Engineer: The surface this nanobody covers is a pair of helical stretches and nearby loops, including the N-terminal tail, on a bacterial HigA family antidote protein.

The target sequence is: MFRRAVHPGEILQGELAELDVTPTEFARQVDVPPNRVSQIIAGKRSVTSDTALRFGHWFGVDPQFWLNLQAQFDLAAAEESVGAAVRALPTAPNLS

The starting nanobody is: QVQLQESGGGLVQAGGSLRLSCAASGRTSDVYIMGWYRQAPGKERELVATIILFATAYYADSVRGRFTIARDNAKNTVYLQMNSLNPEDTAVYYCNAISTGSSLFGVDEYWGQGTQVTVSS

Predicted starting complex, target first:
């Protein structure tokens, strides 16, 4: 399985290129400023719930797909930076 | 739950082509990555190709330019077109799918039972 964290913007860029739709035209169709799309593609802006709804509708997929990609990217980045330190912390006592 | 069914494996002469198919069934609306791994006897299972959403594909270096992965999300099916096959491609090929998990931010991973590809010299 390919498991590297992928920013949603990389996926968006690849899908638009396959469809021969420019980021500017895509932004127009989903009714957001073109800068938002370019920043997401560059990995500089996260996909939020509002954006996920717009992307999900346009692509005909569950908006949760976009939020899950963003969440997994963010979690992978956090794991890389603080994962070992966090695993050294205690867990909750057994509360059965 | 997602079930994966591979087809299209078989015996082929070196230089030949095969097309593998993998159909997903069950709760497929949450499946966002599909792909192929392979395992030759005595070797570890290795990534061959993955596809995210409709078109964004990644390939192992050993197959780049010879193999093409494509996904039909309407049919929940992924295909692997394998061209210019050589004996080093002989392996059991496994379909793989990744879905959003039942837990928050978890993922569920599913595997097919595998299909044998044998490339004769």
């Amino acid at each position: 399985m390919f498991r590297r964290a992928v920013h949603p913007g990389e996926i968006l860029q690849g899908e638009l290129a396959e469809l021969d739709v420019t980021p500017t035209e895509f932004a127009r169709q989903v009714d957001v400023p073109p800068n938002r799309v370019s920043q997401i593609i560059a990995g500089k802006r996260s996909v939020t719930s509002d954006t996920a709804l717009r992307f999900g509708h346009w692509f005909g997929v569950d908006p949760q797909f976009w939020l899950n990609l963003q969440a997994q990217f963010d979690l992978a980045a956090a794991e890389e930076s603080v994962g070992a330190a966090v695993r050294a912390l205690p867990t909750a006592p057994n509360l059965s | 739950q997602v079930q994966l069914q591979e087809s299209g494996g078989g015996l082929v002469q070196a230089g030949g082509s095969l097309r593998l198919s993998c159909a997903a069934s069950g709760r497929t609306s949450d499946v966002y990555i599909m792909g192929w791994y392979r395992q030759a006897p005595g070797k570890e299972r290795e990534l061959v190709a993955t596809i995210i959403l409709f078109a964004t594909a990644y390939y192992a270096d050993s197959v780049r330019g010879r193999f093409t992965i494509a996904r039909d999300n309407a049919k929940n099916t992924v295909y692997l077109q394998m061209n210019s096959l050589n004996p080093e491609d002989t392996a059991v090929y496994y379909c793989n799918a990744i879905s959003t998990g039942s837990s928050l931010f978890g993922v569920d991973e599913y595997w097919g039972q595998g299909t044998q590809v044998t490339v004769s010299s």

Analyst: All structures and binding effects here are computed, not measured. Numbering runs sequentially along each chain, without an antibody scheme.

Engineer: Take I to L at position 33, in the binder's CDR1, where isoleucine only grazes target M1.

Analyst: The modelled interaction gets weaker. No reliable pose emerges, and so faint an original contact doesn't explain why.

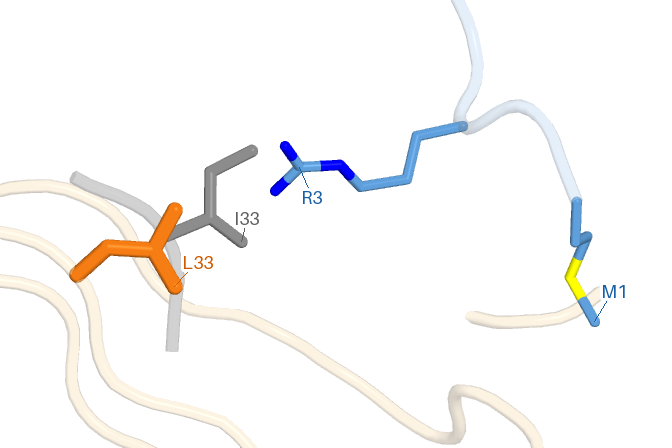
I to L at binder position 33 near target M1 and R3, with the old side chain gray, the new one orange and target residues blue. The close-ups each come from a single predicted structure, whose polar contacts are dashed; the text follows the consensus of the predictions, so the two can differ.

Engineer: What about Y to N at position 58, in CDR2? The tyrosine lies against target F2 and R4 and hydrogen-bonds to E10.

Analyst: The predicted effect is negative, again without a dependable pose. Asparagine probably cannot replace the ring's broad packing surface.

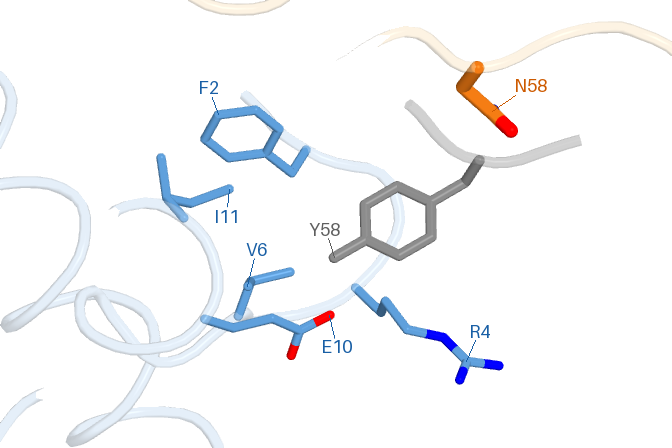
Y to N at position 58, with target F2, R4, V6, E10 and I11.

Engineer: And I to K at position 52? This CDR2 isoleucine rests on target I11 and F65.

Analyst: The modelled interaction is about level. The binder adopts a different pose, with lysine forming salt bridges to target E15 and E18, perhaps trading hydrophobic contact for charge pairing. The parent sequence stays.

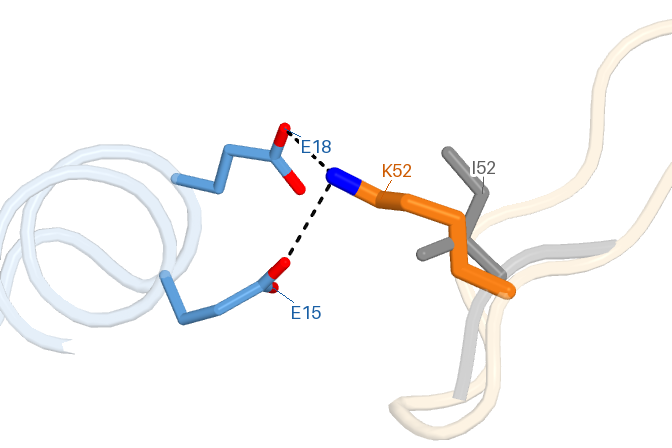
I to K at position 52, with the old binder overlaid on the new pose, beside target E15 and E18.

Engineer: Suppose that isoleucine, on I11 and F65, goes from I to Y at position 52.

Analyst: The modelled interaction gets much stronger. Tyrosine keeps both contacts and reaches target V6 and L69, so its shape seems to suit this hydrophobic patch. Binder I33 also gains contact with target F65, and binder T56 a hydrogen bond to the E15 backbone. This becomes the parent sequence.

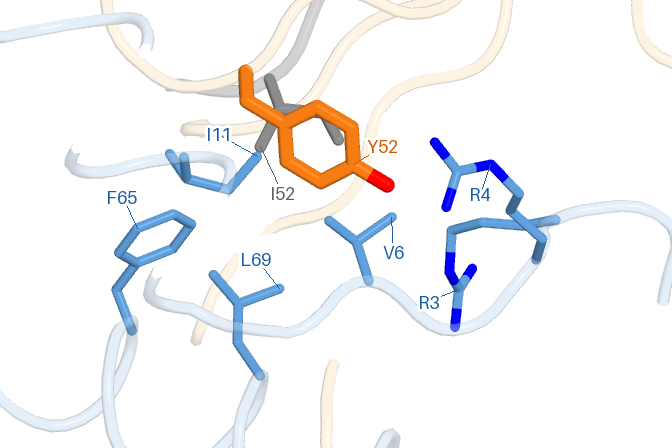
I to Y at position 52, with target R3, R4, V6, I11, F65 and L69.

Engineer: One candidate pairs F to H at position 54 with Y to H at position 58. In CDR2, F54 touches target V61 and bonds through its backbone to E15. Y58 now covers R4, V6 and I11 and bonds to E10.

Analyst: Together they have a negative predicted effect. H54 adds a hydrogen bond to E15 but leaves V61, while H58 keeps the E10 bond but leaves I11. Lost hydrophobic packing may be the cost, though neither change can be blamed alone.

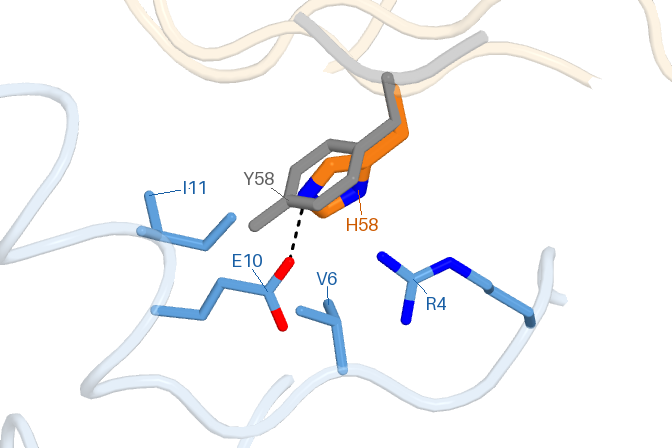
Y to H at position 58, with target R4, V6, E10 and I11.

Engineer: How about V to W at position 107, in CDR3? Valine sits against target N68.

Analyst: The predicted effect is positive. Tryptophan spans F65, N68 and L69, probably covering hydrophobic surface beyond valine's reach. New hydrogen bonds join binder L47 to target M1, Y52 to R3 and G106 to N68, although binder I98 loses contact with R3. The change is carried forward.

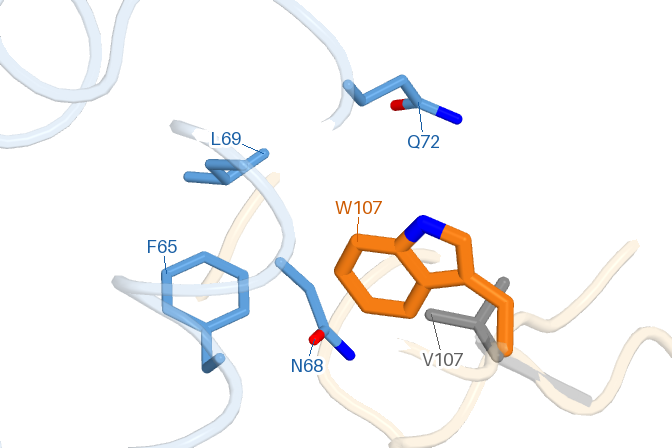
V to W at position 107, with target F65, N68, L69 and Q72.

Engineer: Consider F to R at position 54 with Y to F at position 58. F54 still contacts target V61 and E15, and Y58 contacts R4, V6, E10 and I11.

Analyst: The modelled interaction strengthens, and both changes enter the parent sequence. R54 keeps only the backbone bond to E15. F58 loses the E10 hydrogen bond but packs against all four residues, suggesting the ring matters more than the hydroxyl. Arginine might suit the acidic neighborhood, but no salt bridge appears, and the credit cannot be divided.

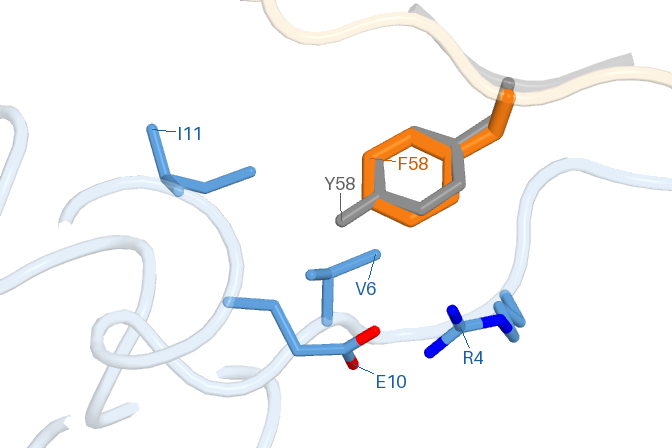
Y to F at position 58, with target R4, V6, E10 and I11.

Engineer: What does F to G at position 105 do? This CDR3 phenylalanine only brushes target Q64 and N68.

Analyst: The predicted effect is neutral, so the parent sequence stands. Glycine makes no lasting contact, and binder L47 loses its bond to target M1. The ring apparently contributes little.

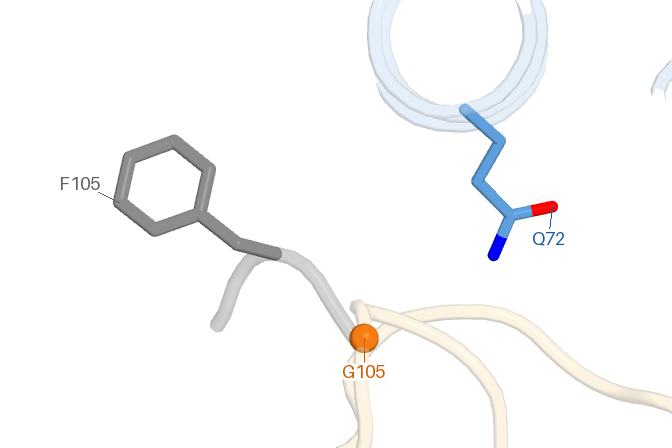
F to G at position 105, with the old binder overlaid on the new pose, beside target Q72.

Engineer: Take Y to W at position 52. Tyrosine bonds to target R3 and nestles against I11, F65 and L69.

Analyst: The modelled interaction gets far weaker. Tryptophan touches those three hydrophobic residues and V6, but the R3 bond goes, as do binder L47's bond to M1 and T50's contact with R3. The bulkier ring may displace the target's tail.

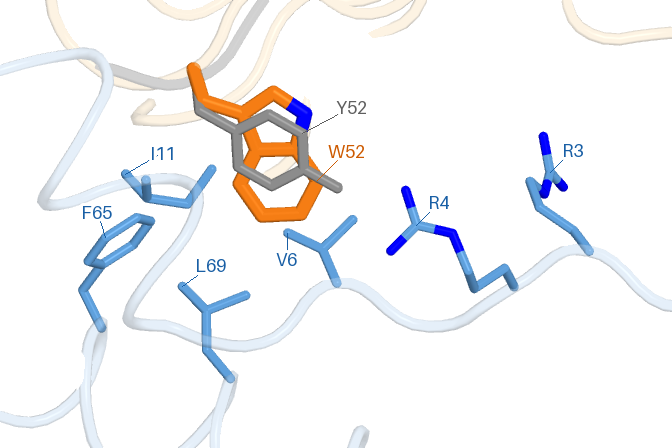
Y to W at position 52, with target R3, R4, V6, I11, F65 and L69.

Engineer: And Y to F at position 52 with T to S at position 56? Y52 has those same contacts. T56, in CDR2, lies on target I11 and G14 and makes several hydrogen bonds with E15.

Analyst: The predicted effect is strongly negative. F52 keeps the hydrophobic contacts and adds target F2, but cannot bond to R3, and the L47 and T50 contacts with M1 and R3 disappear again. S56 gains a bond to the I11 backbone but loses G14 and one E15 bond. Either the missing hydroxyl at 52 or the missing methyl at 56 could be responsible.

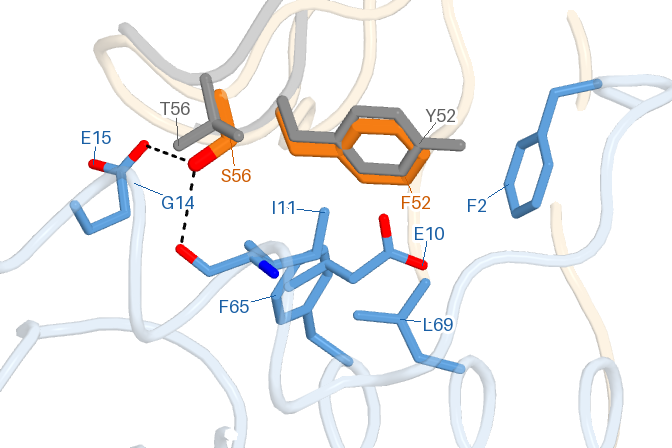
Y to F at position 52 and T to S at position 56, with target F2, E10, I11, G14, E15, F65 and L69.

Engineer: What about L to N at position 53? This CDR2 leucine sits among target I11, E15, F65 and W66.

Analyst: That greatly weakens the modelled interaction. Asparagine touches only E15, and its hydrogen bond there probably cannot make up for vacating a hydrophobic pocket.

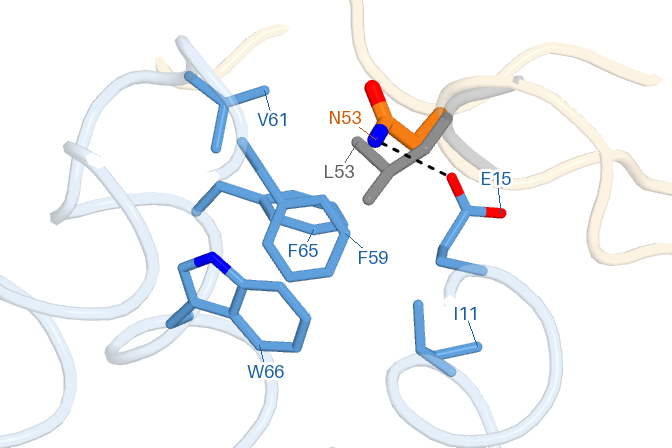
L to N at position 53, with target I11, E15, F59, V61, F65 and W66.

Engineer: Another candidate combines Y to S at position 32 and F to V at position 58. Y32, in CDR1, lies on target V61, D62 and F65 and bonds to the D62 backbone. F58 covers R4, V6, E10 and I11.

Analyst: The modelled interaction comes out weaker. Serine retains only F65, and valine only R4. Binder Y37 and N96 gain bonds to target R3, while L47's bond to M1 and T50's contact with R3 go. Shrinking the rings likely costs packing, in unknown shares.

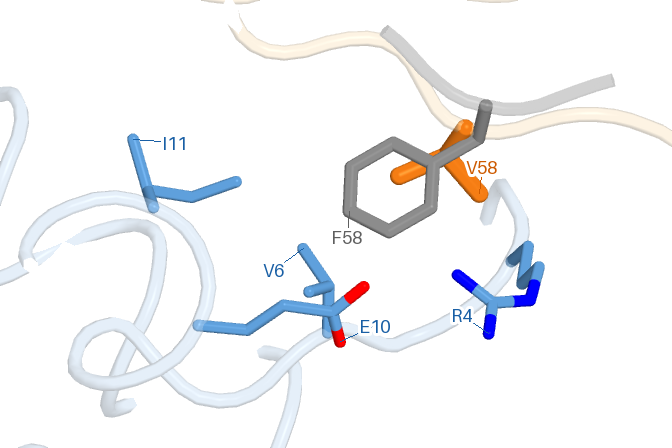
F to V at position 58, with target R4, V6, E10 and I11.

Engineer: How does T to I at position 56 fare? Threonine touches target I11 and G14 and hydrogen-bonds to E15.

Analyst: The predicted effect is sharply negative. Isoleucine rests on G14 and E15 without hydrogen bonds, and binder R54 and A55 lose their backbone bonds to E15 too. Threonine's hydroxyl and compact size seem to organize that whole network.

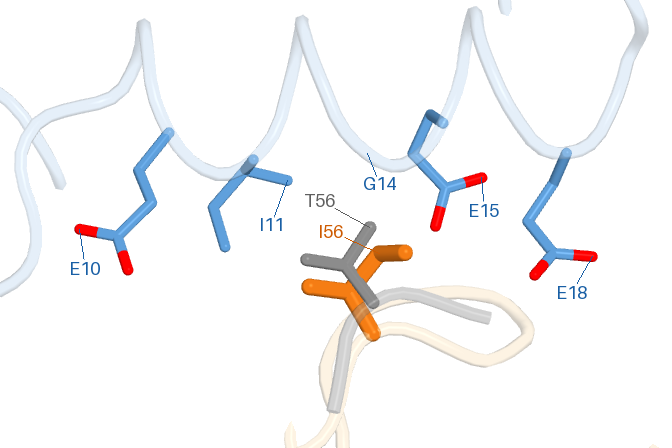
T to I at position 56, with target E10, I11, G14, E15 and E18.

Engineer: And F to L at position 105, where the ring skims target Q64 and N68?

Analyst: The modelled interaction is essentially unchanged. Leucine finds no stable contact, consistent with a peripheral position.

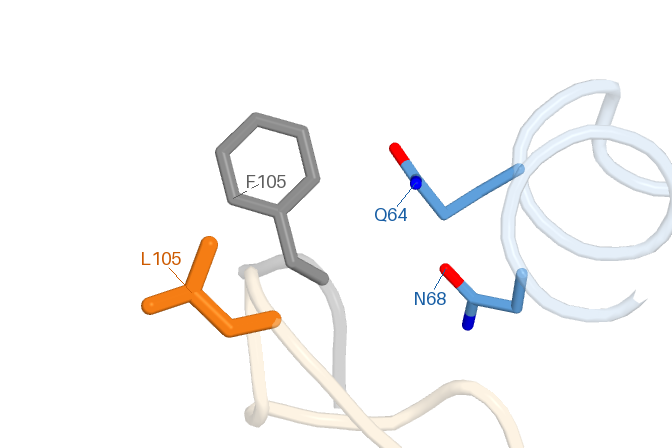
F to L at position 105, with target Q64 and N68.

Engineer: Consider L to P at position 104. This CDR3 leucine hardly reaches target Q64.

Analyst: The predicted effect is negligible. Proline has no persistent contact, and the loop seems to tolerate its rigidity.

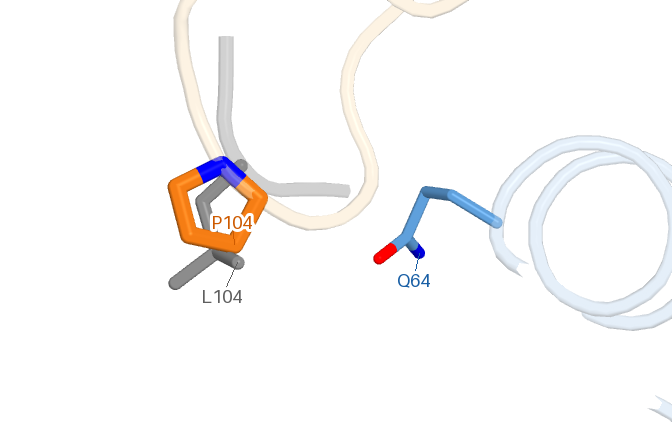
L to P at position 104, with target Q64.

Engineer: What about F to N at position 105, replacing that light contact with target Q64 and N68?

Analyst: The modelled interaction holds about steady. Asparagine grazes N68, and binder Y37 picks up target F2. Side-chain chemistry appears to matter little here.

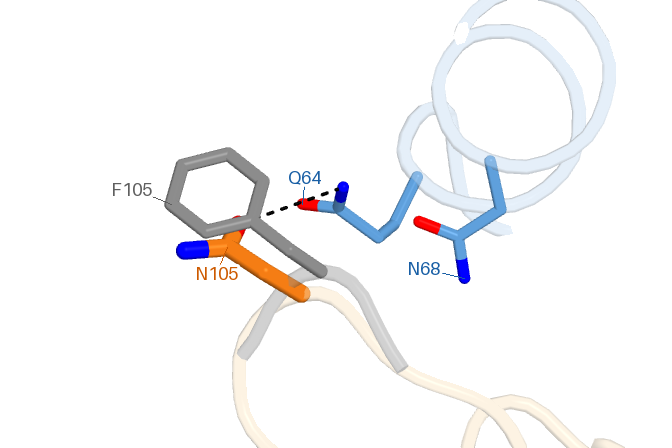
F to N at position 105, with target Q64 and N68.

Engineer: Which candidate comes out best overall?

Analyst: The one carrying Y52, R54, F58 and W107. Its modelled interaction is far stronger than the starting design's, and its interface is confidently predicted.

Its sequence is: QVQLQESGGGLVQAGGSLRLSCAASGRTSDVYIMGWYRQAPGKERELVATIYLRATAFYADSVRGRFTIARDNAKNTVYLQMNSLNPEDTAVYYCNAISTGSSLFGWDEYWGQGTQVTVSS

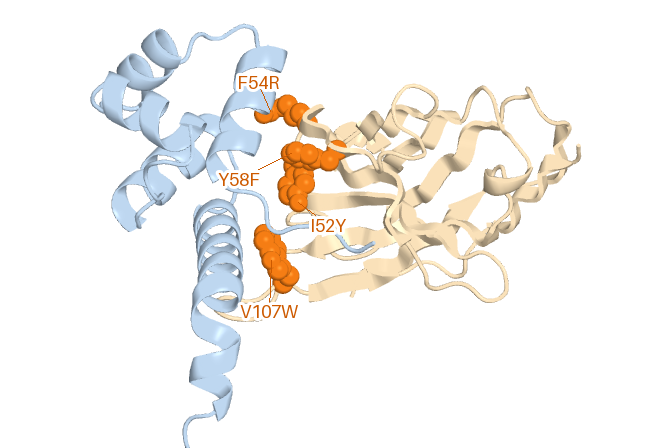
The final complex, with the target pale blue, the binder pale orange and side chains that differ from the start as orange spheres.

Engineer: So what does this target want from a binder?

Analyst: The predictions favor covering the hydrophobic surface around target I11, F65, W66 and L69 with tyrosine at binder position 52, leucine at 53 and tryptophan at 107. They favor threonine at 56, securing target E15 alongside the backbone of 54 and 55. With support from paired changes, they also favor a six-membered aromatic ring at 58 and keeping tyrosine at 32. Arginine at 54 is supported only together with F58, while 104 and 105 look tolerant.

They argue against leucine at 33, tryptophan at 52, asparagine at 53 or 58, and isoleucine at 56. On this surface, a new polar contact is not predicted to repay the loss of well-fitted hydrophobic packing with any net gain.